Biochemist: The target is a DUF4275 domain-containing protein from Paenibacillus, with this sequence: MNSLSVRIEIQELIKKHQISRDKLFEVRKDQWKDILSNVEERFLTKAHYTHGLHWGWNRLKEPNHTVRFVDQPYKYIKDIIEDEHIWFIVEDVYDKMWVYEGTRDTIFEVIPELCHLNDYFLVSKKYQWLICEDHHEIIHLYGAYIIEQMKTYVQKNIDKVFI

The starting minibinder is: HMSKEEFREHKEEIRRHAPDLSEDEFDVFLTLYPLIRYYGDEITDDDLIADALESEPDVPEEAIREIIRLIREWLAEN

This is the structural model for those sequences.
Amino acid sequence: MNSLSVRIEIQELIKKHQISRDKLFEVRKDQWKDILSNVEERFLTKAHYTHGLHWGWNRLKEPNHTVRFVDQPYKYIKDIIEDEHIWFIVEDVYDKMWVYEGTRDTIFEVIPELCHLNDYFLVSKKYQWLICEDHHEIIHLYGAYIIEQMKTYVQKNIDKVFI
Amino acid sequence: HMSKEEFREHKEEIRRHAPDLSEDEFDVFLTLYPLIRYYGDEITDDDLIADALESEPDVPEEAIREIIRLIREWLAEN
Repeated sequence: MNSLSVRIEIQELIKKHQISRDKLFEVRKDQWKDILSNVEERFLTKAHYTHGLHWGWNRLKEPNHTVRFVDQPYKYIKDIIEDEHIWFIVEDVYDKMWVYEGTRDTIFEVIPELCHLNDYFLVSKKYQWLICEDHHEIIHLYGAYIIEQMKTYVQKNIDKVFI
Repeated sequence: HMSKEEFREHKEEIRRHAPDLSEDEFDVFLTLYPLIRYYGDEITDDDLIADALESEPDVPEEAIREIIRLIREWLAEN
């Protein structure tokens, strides 16, 4: 593997699996800057230095919720999100953020194949909720709806929660 | 593979190699560099220009072509 870029991995998987645009695509500049700005404005506290989503899991507005499961986070996050189009935002090399739109099912088919995926965000297109995974495999949630979905899920799956 | 700190050091090394680039031009450099490194001859200059214009539409095509040339030179030396 010559590349450490998660963007390139996603591009290759879209080609390899012939994923149609209505299932997953990279959002163009005329929208991605606005999406990142809306995410920061609605979900994150103001940064003390530079703005942006870097270390955004550490800046979620309150109330927020965290949980860690015994296995890979994507296996559990998938079960609390409705099958709809969402924003998938990935941190890449050189601190670049890339914005994708896709269906829940396609995004969660892609995530386990990404070798260089680190911090990422999943955001409701109506900006009602945000989920992110940090590089310690801790799941961070903001939004009353999604927090309640996760709490209900945990109650039914307590044996899968990491202390 | 490279840590975030190592990527920042590499970014600064690239900046020293191409000090005359504007901030937008440097962003184009950092966007295209991984593509050129990974795809080599499999990606055309036209594909690279199209990609750069989608993220930085205000950067002239001639500047993007020069950036592609600089990246290829950088990769040949390192």

Structural biologist: All structures and binding effects here are model predictions, so experiments might show something different.

Biochemist: What does K4->N do in the binder's first helix?

Structural biologist: Predicted binding is unchanged. The lysine forms a salt bridge with target E91, which asparagine only grazes, so that charge pair seems dispensable. The starting design remains the baseline.

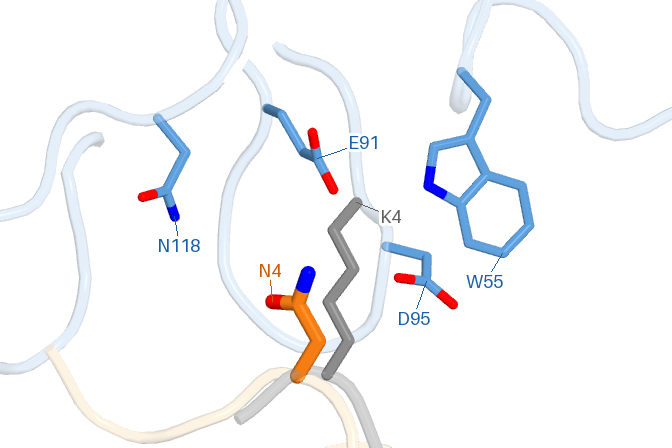
K4->N near target E91 and D95, with the old side chain gray, the new one orange and target residues blue. Dashes in these pictures mark polar contacts in a single prediction; some don't hold up in repeat predictions, and the text doesn't count them.

Biochemist: How about F7->Y in helix 1 with Y39->F in helix 2?

Structural biologist: Computed binding holds level, and neither is kept. Binder Y7 still rests against target V93 and Y94 but leaves L4. Binder F39 keeps its packing on target I8 and E12, though without a hydroxyl it loses the hydrogen bond to E12.

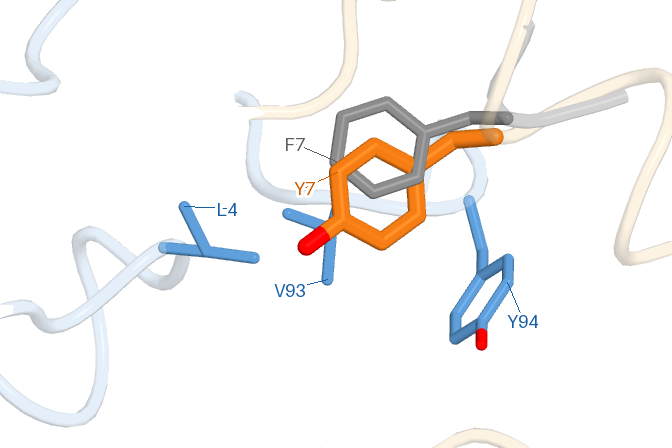
F7->Y with target L4, V93 and Y94.

Biochemist: And D51->S with E54->Q, both in helix 3?

Structural biologist: Predicted affinity decreases, so the baseline stands. Position 51 trades its salt bridge with target R7 for a hydrogen bond. Position 54 loses its salt bridge with target R28, while keeping its packing and gaining a backbone hydrogen bond to K29. Removing acids opposite arginines is a plausible cause, but this mutant can't apportion the loss.

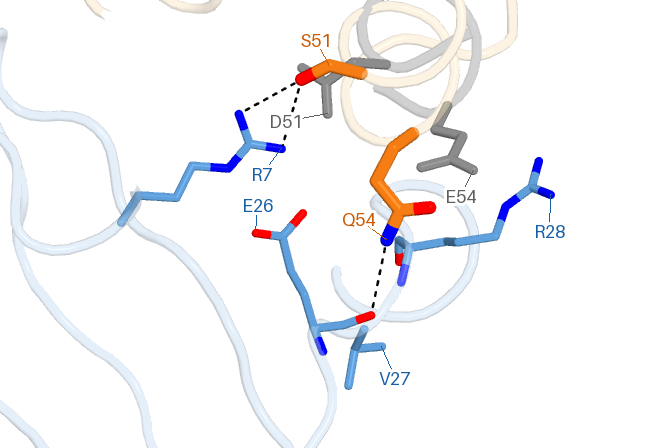
D51->S and E54->Q with target R7, E26 and R28.

Biochemist: What happens with P34->D in helix 2?

Structural biologist: Predicted binding stays about the same, and it is set aside. The proline only brushes target S5, I8, V93 and Y94. Aspartate lands near target D92, a like charge, while binder D24 gains a salt bridge with target K33. Those effects may offset each other.

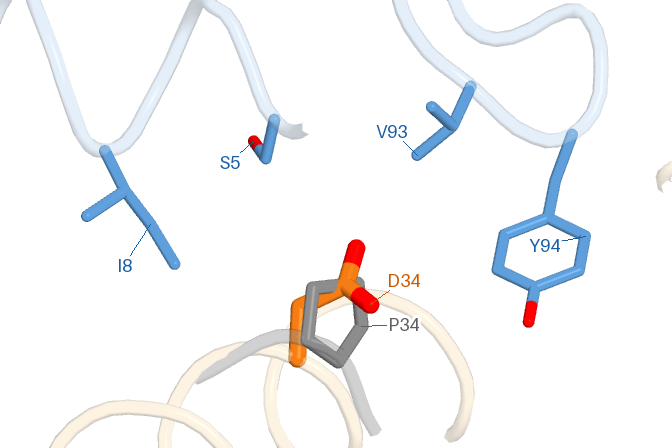
P34->D with target S5, I8, V93 and Y94.

Biochemist: What about F7->Q and H10->E in helix 1?

Structural biologist: Computed binding goes up, and this mutant becomes the baseline. Binder Q7 gives up phenylalanine's contact with target L4 but still packs against V93 and Y94, and its amide hydrogen-bonds to the Y94 backbone. Binder E10 keeps histidine's hydrogen bond to that tyrosine, without the packing. Binder K4 also replaces R8 as the partner of target D95. The new backbone bond may help, though neither substitution is tested alone.

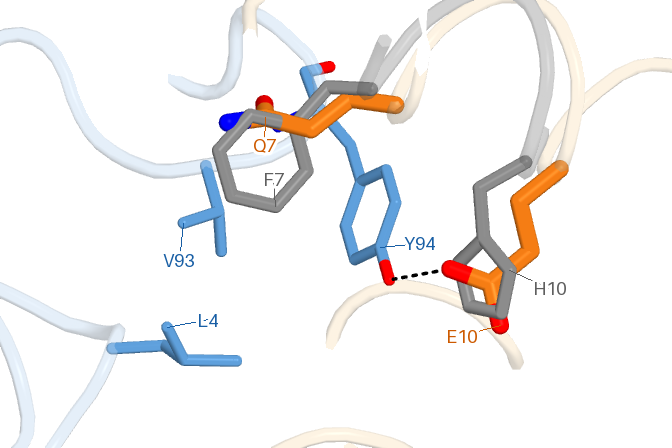
F7->Q and H10->E with target L4, V93 and Y94.

Biochemist: Does H1->S matter, at the binder's N-terminus?

Structural biologist: Predicted binding is unchanged, so histidine stays. In this baseline it merely skims target L4 and H116, and serine skims only L4. There seems little to lose here.

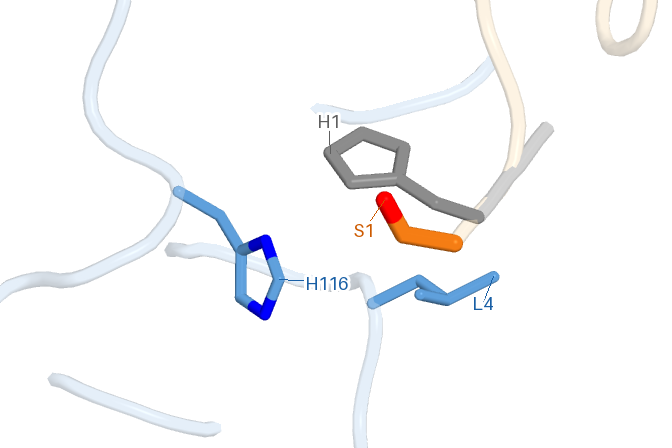
H1->S with target L4 and H116.

Biochemist: And L35->E in helix 2 with W74->F in helix 4?

Structural biologist: Computed binding barely moves, and neither is adopted. Glutamate preserves leucine's packing on target I8 and adds a salt bridge with R7, while position 74 has no lasting target contact with either ring. The contacts don't explain why the extra charge pair brings no gain.

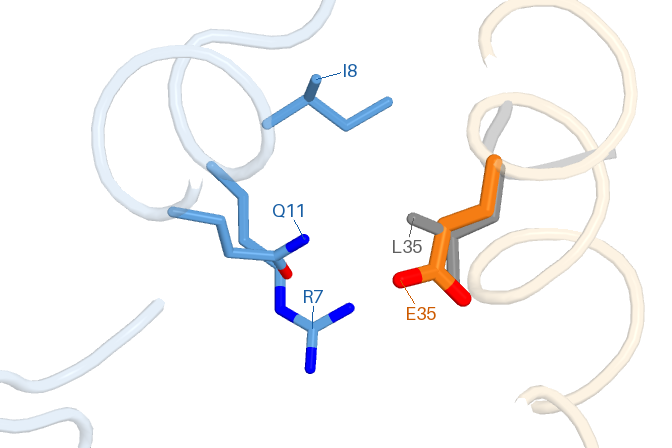
L35->E with target R7, I8 and Q11.

Biochemist: What does D51->Q do by itself?

Structural biologist: It is predicted to impair binding, so aspartate stays. The salt bridge with target R7 becomes a neutral hydrogen bond, and binder E54 loses its backbone bond to target K29. Glutamine removes the like-charge pairing with target E26, yet still fares worse, which suggests the attraction to arginine matters more.

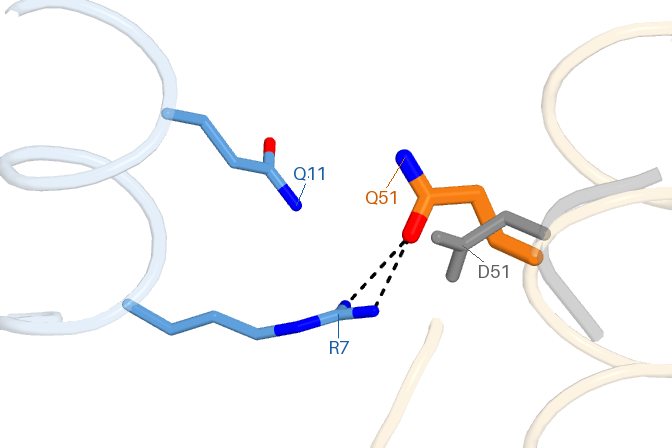
D51->Q with target R7 and Q11.

Biochemist: How does E56->V fare, in the loop after helix 3?

Structural biologist: Predicted affinity is much the same, leaving the baseline as it is. Glutamate lies against target K29 and forms a salt bridge with it, whereas valine offers a backbone hydrogen bond. This charge appears optional.

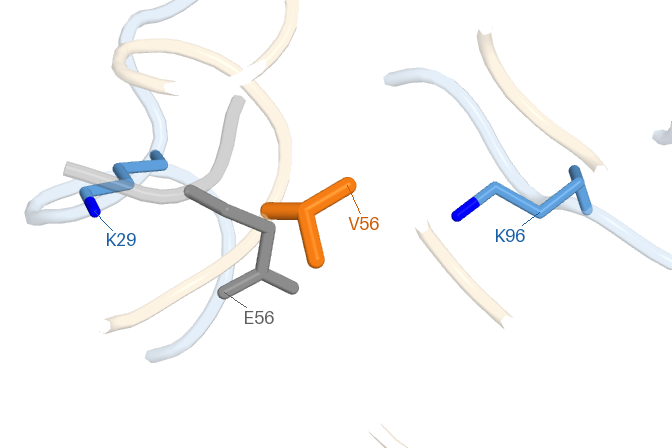
E56->V with target K29 and K96.

Biochemist: What about Y38->A with Y39->F in helix 2?

Structural biologist: Predicted binding is reduced, and both tyrosines stay. Binder Y38 packs against target S3 and I8, whereas alanine scarcely reaches M1 and I8. Binder F39 loses the hydrogen bond and packing with target E12, settling against M1 and I8. Since Y39->F was tolerated in an earlier pair, I suspect the missing ring at 38, though that isn't isolated.

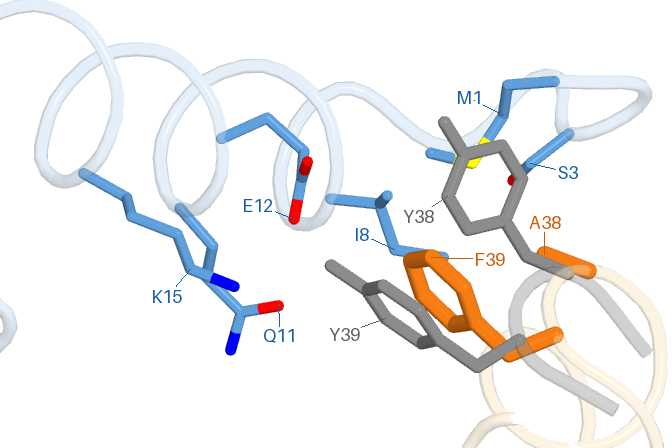
Y38->A and Y39->F with target M1, S3, I8 and E12.

Biochemist: And Y38->F alone?

Structural biologist: Computed binding is steady, so it isn't carried forward. Phenylalanine retains the packing on target S3 and I8 and extends it to M1 and N2. The ring apparently serves without its hydroxyl.

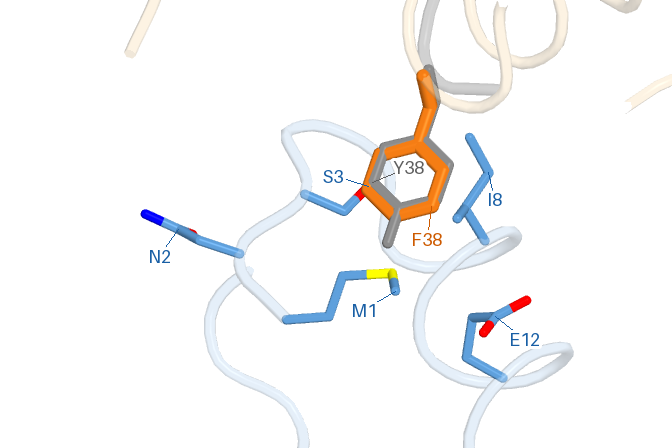
Y38->F with target M1, N2, S3 and I8.

Biochemist: What happens with D51->W?

Structural biologist: Predicted affinity decreases sharply, and the baseline stands. Tryptophan lies against target R7 and Q11 but cannot replace the salt bridge, and binder E54 again loses its backbone bond to target K29. Every mutant lacking this aspartate fares worse, so its charge probably matters, and bulk may add a further penalty.

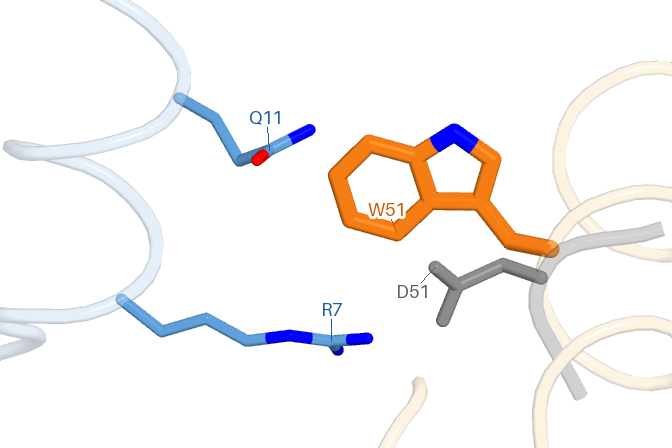
D51->W with target R7 and Q11.

Biochemist: How about K4->R in helix 1?

Structural biologist: Predicted binding is unchanged, so lysine remains. It pairs with both E91 and D95 on the target, while arginine pairs only with E91. Binder E10 and K11 gain contacts with target Y94, to no net benefit.

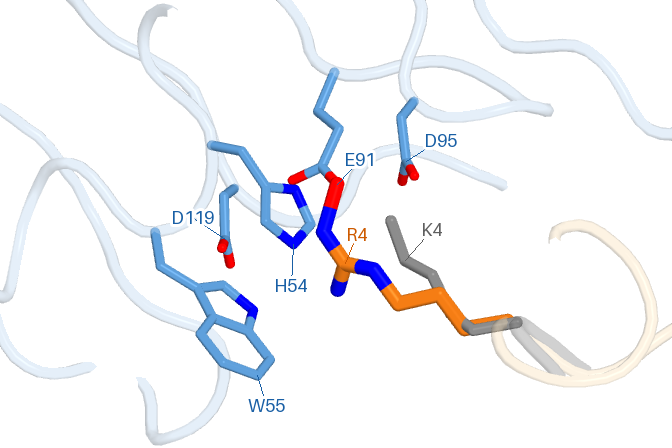
K4->R with target E91 and D95.

Biochemist: And E54->D in helix 3?

Structural biologist: Computed binding shows no real change, and glutamate is retained. Both residues make the same backbone-to-backbone hydrogen bond with target K29, which need not depend on side-chain length.

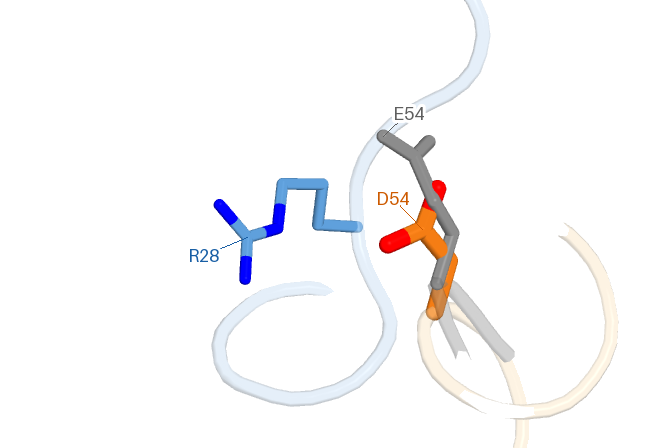
E54->D beside target R28.

Biochemist: What does K4->A in helix 1 do together with S55->N in helix 3?

Structural biologist: Predicted affinity stays level, and neither is kept. Alanine gives up the salt bridges with target E91 and D95. Asparagine packs against target W98, which serine hardly reaches. Compensation is possible, but the other substitutions at position 4 also suggest its bridges contribute little.

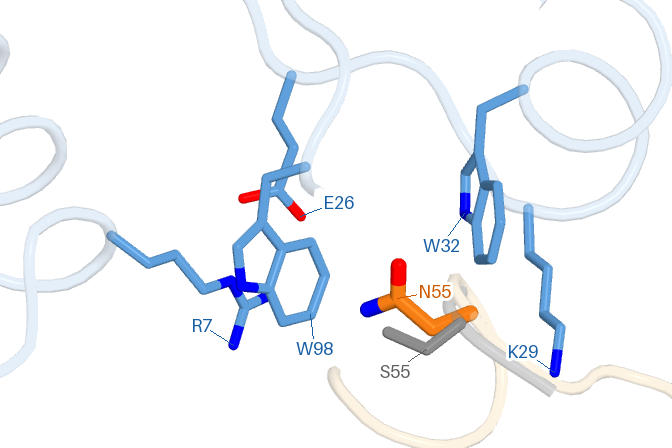
S55->N with target K29, W32 and W98.

Biochemist: What about P34->L in helix 2?

Structural biologist: Predicted binding is improved, making this the new baseline. Leucine packs against target V93 and Y94, which proline only brushes. Elsewhere, binder S55 gains a backbone hydrogen bond to target W32, while binder T31 loses its bond to target K96 and binder Y33 leaves target Y94. Aspartate brought no gain here on the starting design, so hydrophobic contact is a likelier explanation than simply removing proline.

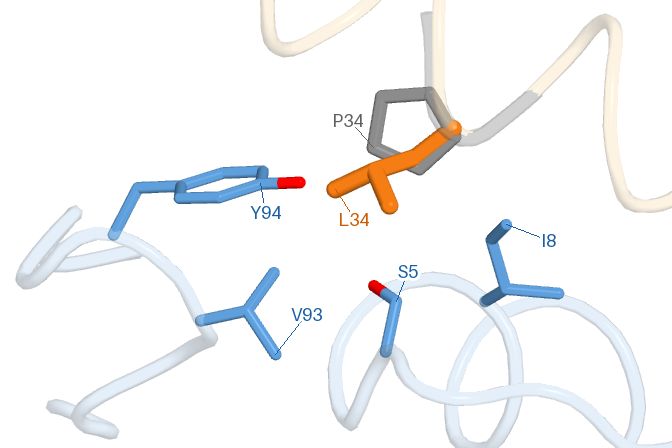
P34->L with target S5, I8, V93 and Y94.

Biochemist: And Y38->Q with Y39->E in helix 2?

Structural biologist: Computed binding goes down, so both are dropped. Binder Q38 still packs on target S3 and I8 and hydrogen-bonds to the L4 backbone, but loses E12. Binder E39 puts a negative charge beside target E12, where tyrosine had packed and hydrogen-bonded. Binder E54 and S55 also lose their backbone bonds to the target. Repulsion and the loss of both rings could each contribute.

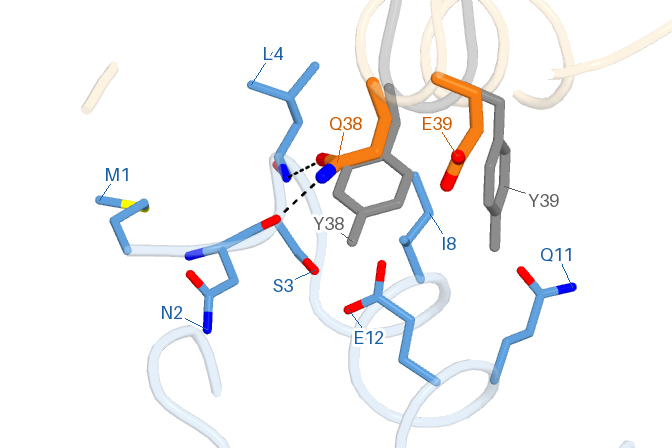
Y38->Q and Y39->E with target S3, L4, I8 and E12.

Biochemist: Which design comes out best overall?

Structural biologist: The one carrying F7->Q, H10->E and P34->L. Its predicted binding is greatly improved over the start, and its interface is modelled with confidence. Its sequence is: HMSKEEQREEKEEIRRHAPDLSEDEFDVFLTLYLLIRYYGDEITDDDLIADALESEPDVPEEAIREIIRLIREWLAEN

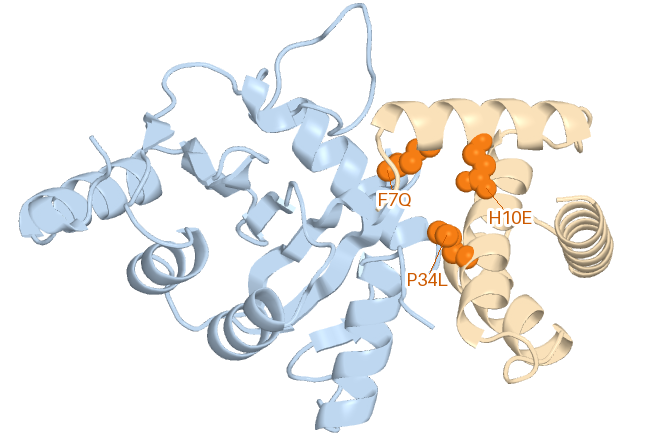
The final complex, with the target pale blue, the binder pale orange and side chains that differ from the start as orange spheres.

Biochemist: So what does this target want from a binder?

Structural biologist: The predictions favor close contact around target V93 and Y94, with a hydrophobic leucine at binder position 34 and, as a pair, hydrogen-bonding glutamine at 7 and glutamate at 10. They favor aspartate at binder 51, which in the final model bridges target R7 and R28. Near target S3, I8 and E12, they favor aromatic rings at binder 38 and 39, where the hydroxyls appear optional.

Binder positions 1, 4 and 56 look tolerant, and an extra salt bridge doesn't guarantee higher predicted affinity. The changes to avoid are a neutral or, especially, bulky residue at 51, and probably also stripping the ring from 38 or placing an acid at 39, opposite target E12.